# Mutating a minibinder against a HalOD1 output domain-containing protein

The target is a HalOD1 output domain-containing protein from Haloarculaceae, possibly just one domain of it.

Target sequence: MASESSRTPGGASGLDRADPGDVIEDVAQVEDGRTLYIAHHDVEEDGLTVTLSLALAAAADSSPTEFLPRFQEYVDPDALDRMFRPQPNGDLRKGGPFQLSIEEYDVEIFNTGRIEIRE

Starting binder sequence: SESLNEKLYKKLIRKGKKAYDRIEDPEDKKKIKNYIKFVQKLLDEYRKMLASGDENADEDVIKLAKTDEYKSVFSPEMFKLVLSN

A model of the two together, with the target as the first chain:
């Protein structure tokens, strides 16, 4: 009788390509016309600079294996990793976001593991 | 202790293995398997450079990654396939 029970109004939005595990979790356009790329580092893992390097390479549409020399010209990777090393008790560090500029990118790294990259 | 290059290559291998398990297309699986092989080879060569006391190991491994053999595998399209999954 009611044969058309599965009526999903058109999928015009088509924005379900946010796969778990993607380095860039979201892309937005901010007020001044710049592009905002959002990535996340697992705060329980060491190696924030690897996550950041992958996110920047993705934002630059560049190979991670070729991007690395450009990244290292702007930041000491060991110092950055020490700054964000997981705390033994599992608590998040306090303080405002850490800010740096790498080429044309303005980067903010939050103690929650959120990374914001503005082109 | 462990350098940024080693950390990067190890994470790229892990991401590649996860992508291999998740991706159904046999052509893409074959490409991902070859990609993993080449990242492992790059990591192995880098570790040899470090063990030999190469003061320019970071630069030398990047130069190796840019050779035709490696560059043909490390395309932007390949990294999008591996990292977006």
């Amino acid at each position: 009788m009611a044969s058309e029970s599965s009526r999903t109004p058109g999928g015009a939005s088509g924005l379900d390509r946010a796969d778990p595990g993607d380095v860039i979790e979201d892309v937005a356009q901010v007020e001044d016309g710049r592009t905002l790329y959002i990535a996340h580092h697992d705060v329980e893992e060491d190696g924030l600079t690897v996550t950041l390097s992958l996110a920047l390479a993705a934002a630059a549409d560049s190979s991670p294996t070729e991007f690395l020399p450009r990244f290292q010209e702007y930041v000491d990777p060991d110092a950055l990793d020490r700054m964000f090393r997981p705390q033994p008790n599992g608590d998040l560090r306090k303080g405002g976001p850490f800010q740096l500029s790498i080429e044309e990118y303005d980067v903010e790294i939050f103690n929650t593991g959120r990374i914001e990259i503005r082109e | 202790s462990e350098s940024l290059n080693e950390k990067l290559y190890k994470k790229l291998i892990r991401k590649g293995k996860k992508a291999y398990d998740r991706i159904e297309d046999p052509e893409d699986k074959k490409k991902i398997k070859n990609y993993i092989k080449f990242v492992q080879k790059l990591l192995d060569e880098y570790r040899k450079m470090l063990a030999s006391g190469d003061e320019n190991a970071d630069e030398d491994v990047i130069k190796l990654a840019k050779t035709d053999e490696y560059k043909s595998v490390f395309s932007p399209e390949m990294f999008k396939l591996v990292l977006s999954n």

All structures and outcomes here come from computational prediction rather than measurement.

## Binder helices 1 to 3

Q: Binder Lys37 in helix 2 and Ile62 in helix 3 have no assignable contacts, because the starting design cannot be placed reliably on the target. What does K37D/I62A do?

A: It brings a predicted gain, and both mutations are kept. Ala62 rests against target Pro69, while Asp37 has no consistent partner. The small alanine may let helix 3 approach the proline ring, but neither mutation can be credited alone.

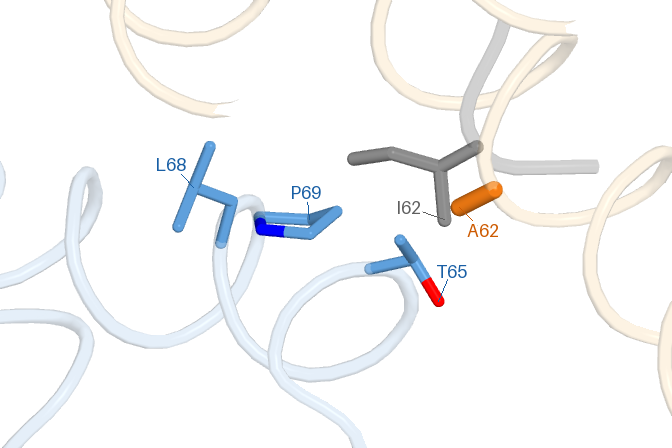
I62A is shown with target Thr65, Leu68 and Pro69, with the old side chain gray, the new one orange and target residues blue. Each close-up shows one of several predicted models, with close polar atoms joined by dashes; the text goes by what most predictions agree on, which may be fewer bonds.

Q: Binder Lys7, in helix 1, forms a salt bridge with target Asp81. How does K7R fare?

A: It ranks about level with the best design so far, so lysine stays. Arg7 pairs with both target Asp78 and Asp81, suggesting that either positive side chain suits this acidic patch.

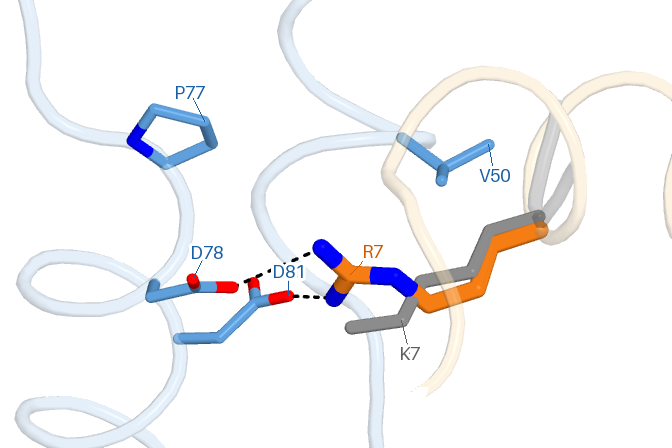
K7R is shown with target Val50, Pro77, Asp78 and Asp81.

## Around target Thr65

Q: Binder Phe74, in a loop, only grazes target Ser63 and Thr65. What follows from F74L?

A: The modelled interface improves greatly, and the mutation is carried forward. Leu74 packs against target Thr65 and the binder shifts, bringing its Leu12 onto target Pro64 and its Ala65 and Phe79 onto target Thr65. Binder Leu4 and Leu8 give up some contacts. The smaller, still hydrophobic leucine probably lets the surrounding helices settle more favorably.

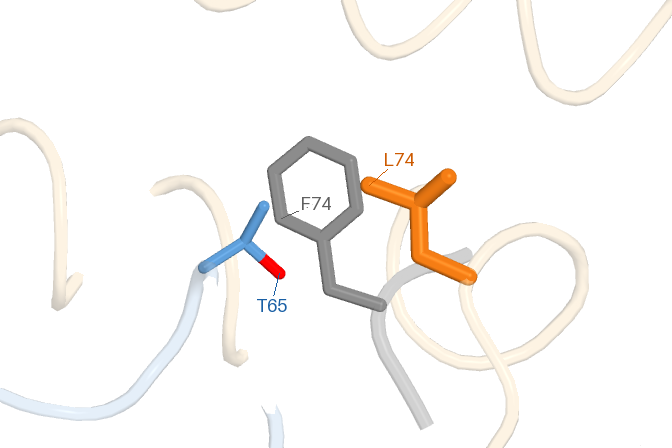
F74L is shown beside target Thr65.

Q: With binder Leu74 now lying against target Thr65, what does L74P do?

A: It scores below the best design so far and is dropped. Pro74 merely brushes target Ser63, and in the altered pose binder Lys7 loses its salt bridge to target Asp78. Proline may restrict the loop while lacking leucine's reach.

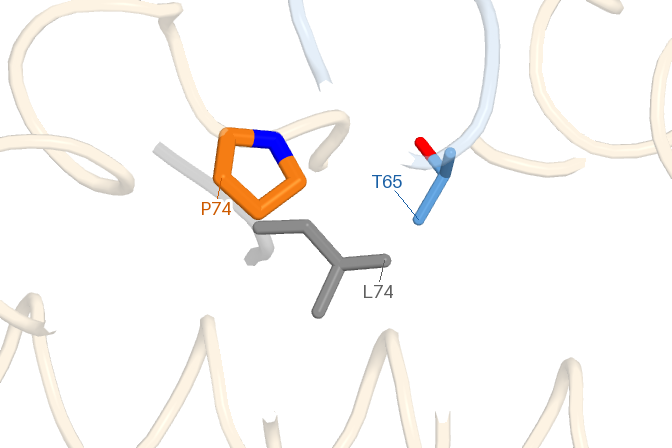
L74P is shown beside target Thr65.

Q: Binder Tyr9, in helix 1, also leans on target Thr65. What comes of Y9R?

A: The predicted loss is large, so tyrosine remains. Arg9 still touches that threonine, but the binder moves, separating its Leu12 from target Pro64 and its Ala65 from target Thr65. A ring may suit this uncharged spot better than a long, flexible, charged chain.

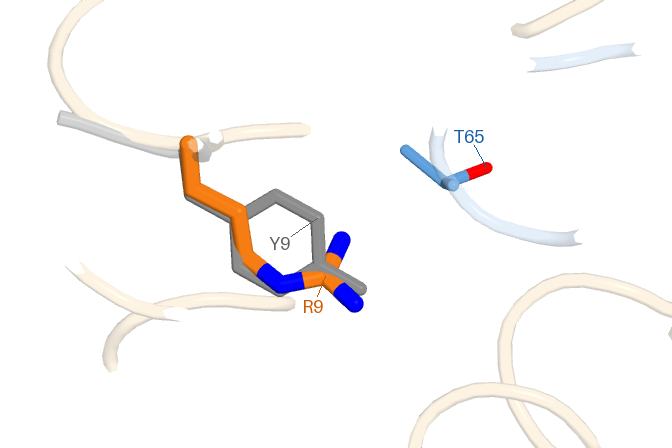
Y9R is shown beside target Thr65.

## The acidic residues near target Val50

Q: Binder Lys11, in helix 1, forms salt bridges with target Asp22 and Glu45 and touches Val50. Binder Ala65, in helix 3, sits against target Thr65 and Glu66. How does K11H/A65N compare?

A: The pair ranks lower and is set aside. His11 contacts target Val50 and Leu54 without either salt bridge, Asn65 hydrogen-bonds to target Thr65, and the pose changes. Lost charge pairing is a plausible cause, though this trial cannot separate the two mutations.

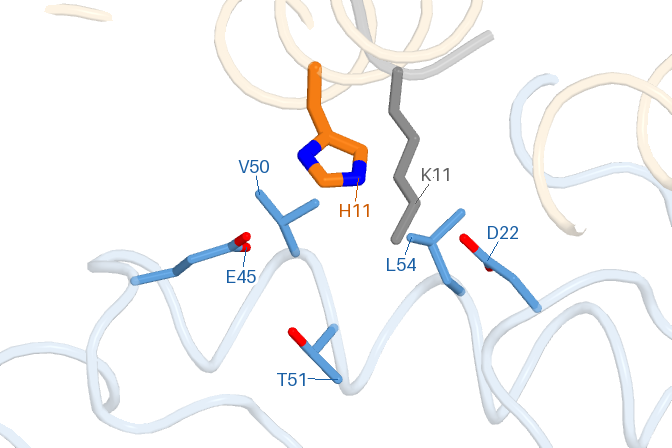
K11H is shown with target Asp22, Glu45, Val50, Thr51 and Leu54.

Q: In the best design so far, binder Lys7 pairs with both target Asp78 and Asp81. What happens with K7M?

A: The modelled interface deteriorates sharply, and lysine is retained. Neutral Met7 lies against target Val50 instead. As the binder moves, its Lys11 also loses the bridge to target Asp22, and its Leu12 and Phe79 lose some packing. Since arginine is tolerated, positive charge here probably helps hold this pose.

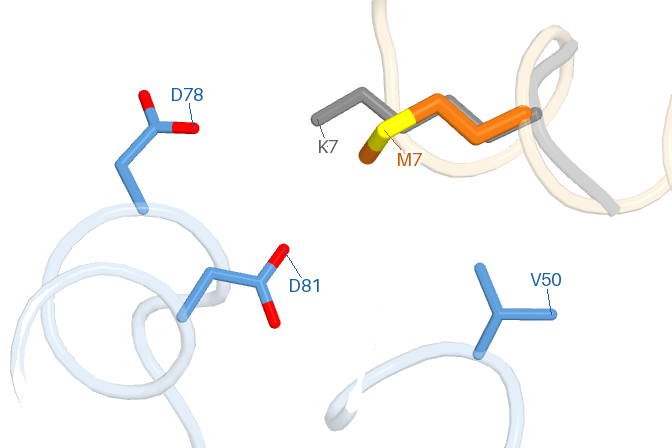
K7M is shown with target Val50, Asp78 and Asp81.

## The target surface from Ser63 to Glu66

Q: Binder Phe79, in helix 5, covers target Ser63, Pro64 and Thr65. What is the effect of F79W?

A: It is predicted to be harmful and is not kept. Trp79 spreads over target Ala57, Ala58, Ser62, Ser63 and Pro64, with a hydrogen bond to the backbone of Ser62, but leaves Thr65. Despite its wider reach, the larger ring may push the binder into a less favorable position.

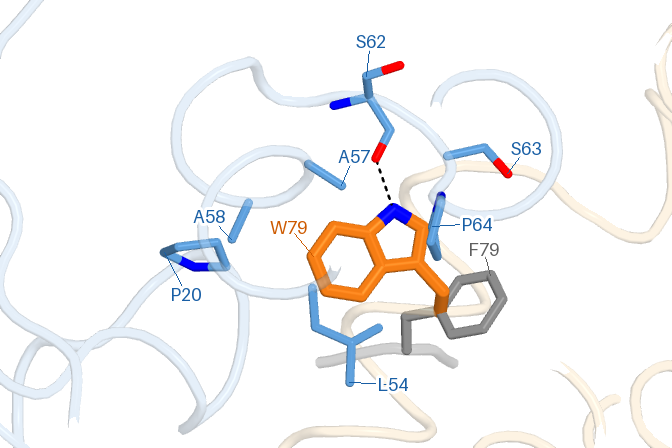
F79W is shown with target residues including Ala57, Ala58, Ser62, Ser63 and Pro64.

Q: The methyl group of binder Ala65 sits by target Thr65 and Glu66. How does A65M fare?

A: It scores far below the best design so far, and alanine stays. Met65 touches only target Thr65. The binder repositions, parting its Leu42 from target Thr65, its Lys66 from target Glu66 and its Lys7 from target Asp78. The long, nonpolar chain seems hard to accommodate without disturbing other contacts.

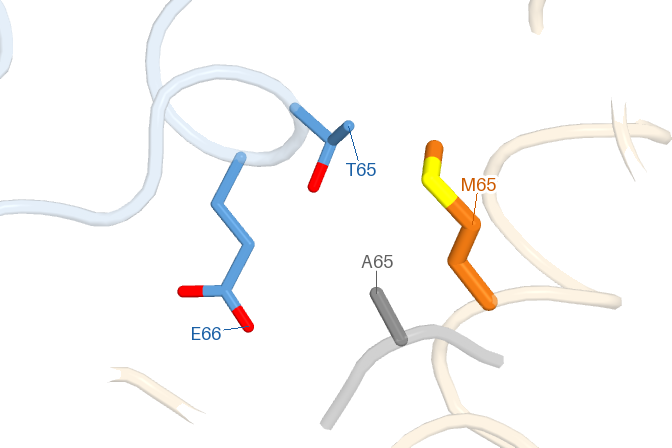
A65M is shown with target Thr65 and Glu66.

Q: Binder Leu42 reaches from helix 2 to target Thr65. What does L42I do?

A: It produces a large predicted loss and is discarded. Ile42 makes no lasting target contact, and in the shifted pose binder Phe79 also leaves target Thr65. Isoleucine matches leucine in size but branches nearer the backbone, so shape probably matters here as well as hydrophobicity.

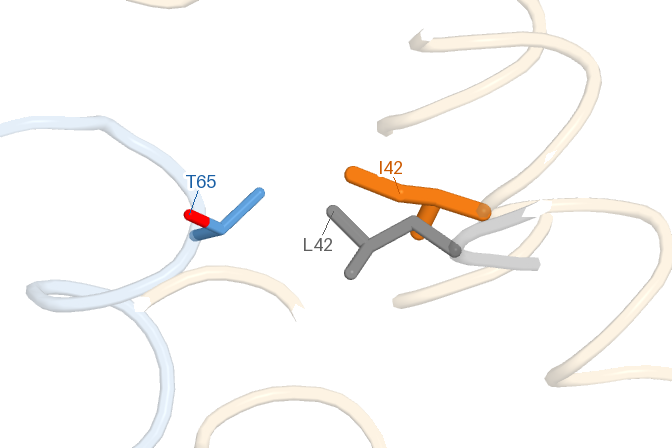
L42I is shown beside target Thr65.

## Binder helices 1, 3 and 5

Q: Binder Lys11 bridges to target Asp22 and Glu45 while resting on Val50. What happens with K11Q?

A: The design ranks lower, so lysine stays. Gln11 keeps the contact with target Val50 but forms neither salt bridge, and the pose shifts. Glutamine apparently gives up the charge without offering enough nonpolar surface in return.

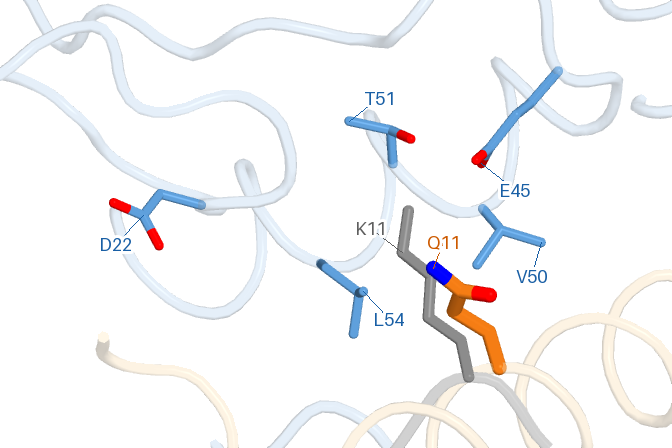
K11Q is shown with target Asp22, Glu45, Val50, Thr51 and Leu54.

Q: Binder Lys80, in helix 5, has no stable target partner at this stage. What follows from K80R?

A: The mutation is predicted to be harmless, but brings no clear gain and is not adopted. Arg80 finds no regular partner either, which probably explains why the exchange matters so little.

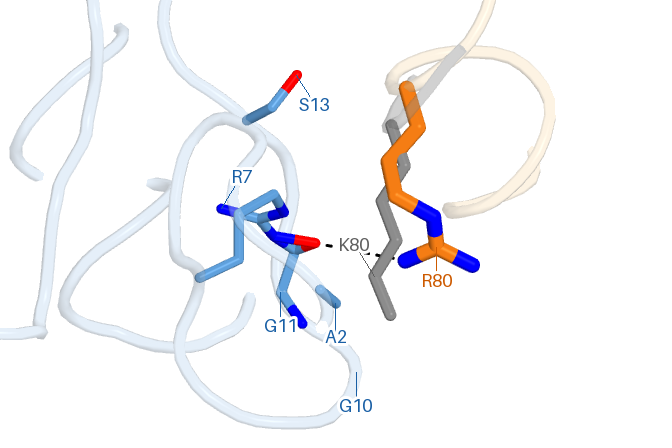
K80R is shown with target Ala2, Arg7, Gly10, Gly11 and Ser13.

Q: Binder Ala65 still meets target Thr65 and Glu66. How does A65H compare?

A: It scores about the same, and alanine is retained. His65 keeps both contacts and adds a hydrogen bond to target Thr65. The binder shifts, gaining contacts through its Leu4 and Asn5 while losing some through Lys7, Lys66 and Phe79. These changes may cancel, and size alone evidently does not decide what fits here.

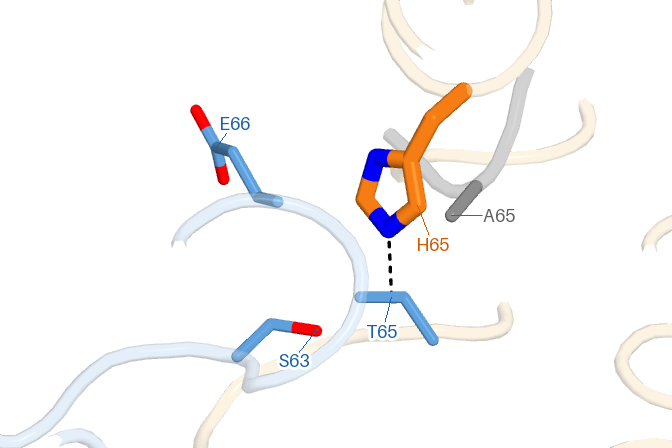
A65H is shown with target Ser63, Thr65 and Glu66.

Q: Binder Arg14, in helix 1, makes only glancing contact with target Glu45. What does R14K do?

A: The modelled interface is rated about the same, so arginine stays. Lys14 has no persistent target contact, consistent with a peripheral position that contributes little.

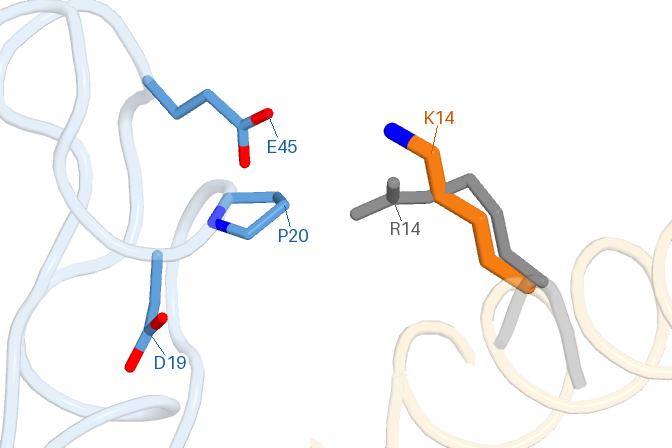
R14K is shown with target Asp19, Pro20 and Glu45.

Q: Binder Tyr9 lies against target Thr65. What comes of Y9H?

A: It ranks higher and becomes the best design so far. His9 keeps the packing and adds a hydrogen bond to that threonine. In the new pose, binder Leu4 meets target Leu68 and Pro77, and binder Asn5 meets target Leu68. Binder Lys7 loses both salt bridges, and binder Phe79 leaves target Thr65. The same Leu4 and Asn5 contacts appear in lower-ranking variants, so the compact, hydrogen-bonding ring is the likelier explanation.

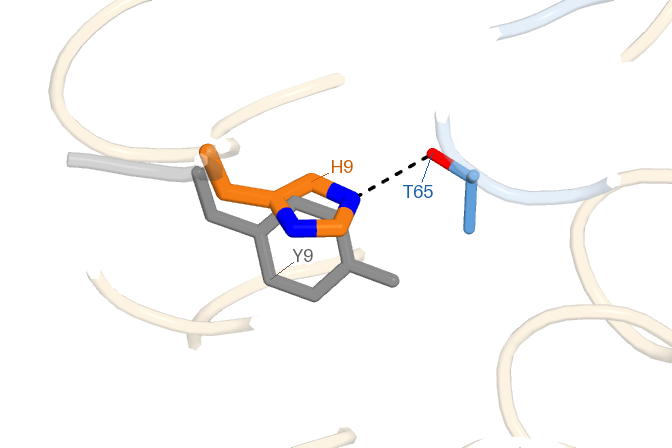
Y9H is shown beside target Thr65.

## Around target Leu54 and Thr65

Q: Binder Lys11 now lies along target Asp22, Val50 and Leu54, with a salt bridge to Asp22 and a hydrogen bond to Thr51. How does K11F fare?

A: It ranks roughly level and is not carried forward. Phe11 contacts target Gly21, Val50 and Leu54, while binder Lys15 takes over the bridge to target Asp22. Nonpolar packing and this replacement bridge may compensate as glutamine does not, although the two trials start from different designs.

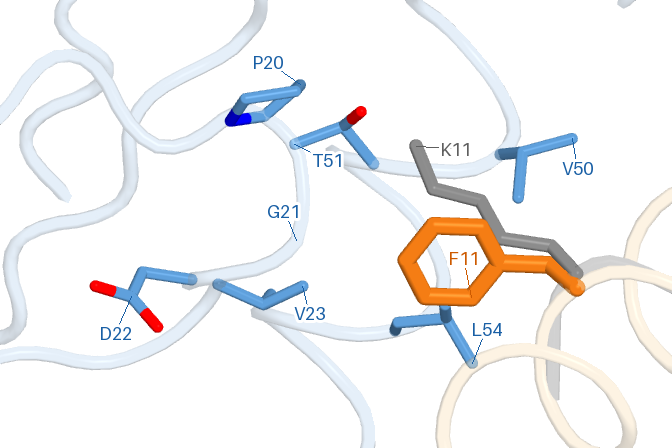
K11F is shown with target residues including Gly21, Asp22, Val50, Thr51 and Leu54.

Q: Binder Leu8, in helix 1, nestles against target Leu54 and Pro64, and binder Leu42 touches target Thr65. What does L8Y/L42K do?

A: The pair is predicted to be very harmful, and both leucines stay. Tyr8 keeps its partners and adds target Leu68, but Lys42 has no dependable contact. The binder shifts, and its His9 loses both packing and hydrogen bonding to target Thr65. Added bulk at binder position 8, charge at 42, or both could be responsible.

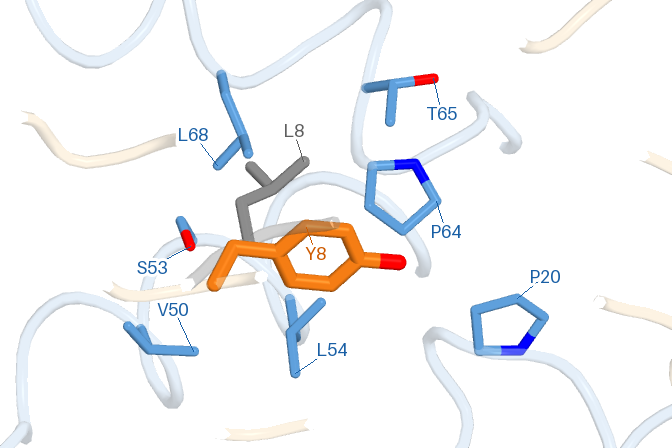
L8Y is shown with target residues including Leu54, Pro64, Thr65 and Leu68.

Q: In the best design so far, binder Ala65 touches only target Thr65. What is the effect of A65F?

A: The modelled interface deteriorates, and the mutation is dropped. Phe65 reaches target Ser63, Thr65 and Glu66, but binder Leu42 and Val61 lose target Thr65, and binder Ala62 loses target Pro69. The ring may prop its neighbors away without supplying histidine's compensating hydrogen bond.

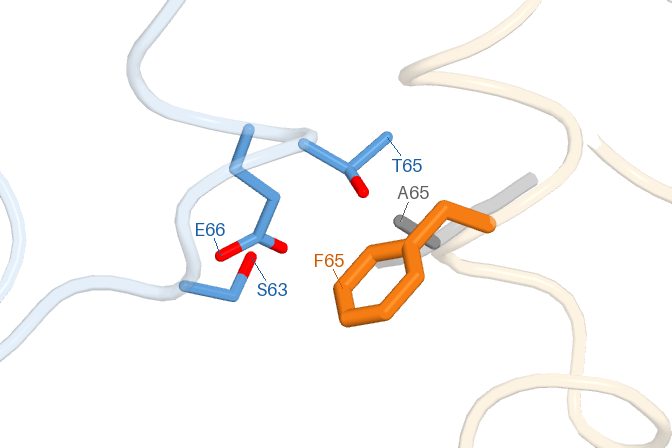
A65F is shown with target Ser63, Thr65 and Glu66.

Q: Binder Leu8 fits against target Leu54 and Pro64. What happens with L8P?

A: It ranks far lower and is rejected. The binder can no longer be placed with confidence, so no new contacts can be assigned. Proline lacks the backbone hydrogen needed for helical hydrogen bonding, and probably distorts helix 1 while removing leucine's packing.

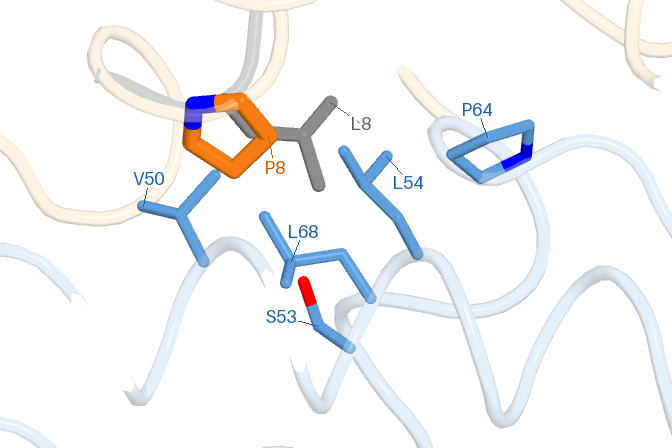
L8P is overlaid on the earlier design's pose, with target Val50, Ser53, Leu54, Pro64 and Leu68.

## The whole interface

The best design overall carries Y9H/K37D/I62A/F74L. It scores far above the start, and its interface is predicted with confidence.

Final binder sequence: SESLNEKLHKKLIRKGKKAYDRIEDPEDKKKIKNYIDFVQKLLDEYRKMLASGDENADEDVAKLAKTDEYKSVLSPEMFKLVLSN

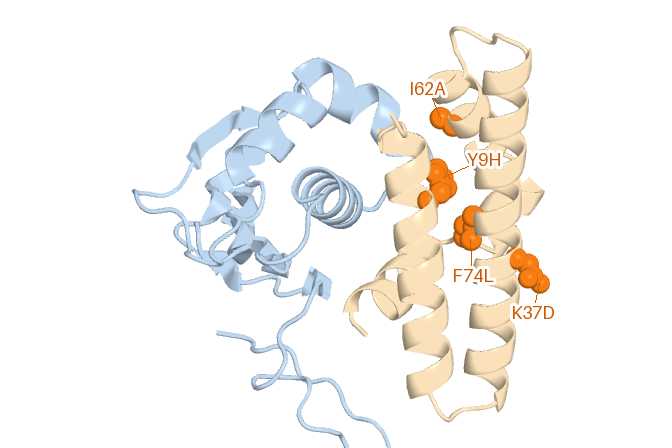
The final complex is shown with the target pale blue, the binder pale orange and side chains that differ from the start as orange spheres.

The predictions favor a binder that surrounds target Thr65 and covers the nonpolar surface beside it. Binder His9, Leu42, Val61 and Ala65 gather around that threonine, with binder Ala62 against target Glu66 and Pro69. Binder Leu4 lies on a patch including target Val50, Leu68, Phe71 and Pro77, while binder Leu8, Leu12, Phe79 and Leu83 together cover target Leu54 and Pro64. Binder Lys11, Lys71 and Lys80 pair with target Asp22, Glu66 and Asp61, respectively.

On the binder, the favored choices are histidine at 9, leucine at 8 and 42, phenylalanine over tryptophan at 79, and alanine or histidine at 65. Leucine is favored at 74, although it is not among the final direct contacts. Position 11 accepts lysine or phenylalanine. Positive charge at 7 is favored in the earlier pose, though its salt bridges are absent from the final one.

The predictions argue against proline at binder position 8 or 74, methionine at 7, arginine at 9, glutamine at 11, isoleucine at 42 and large nonpolar side chains at 65. They also caution against enlarging one side chain for extra contacts when doing so displaces its neighbors.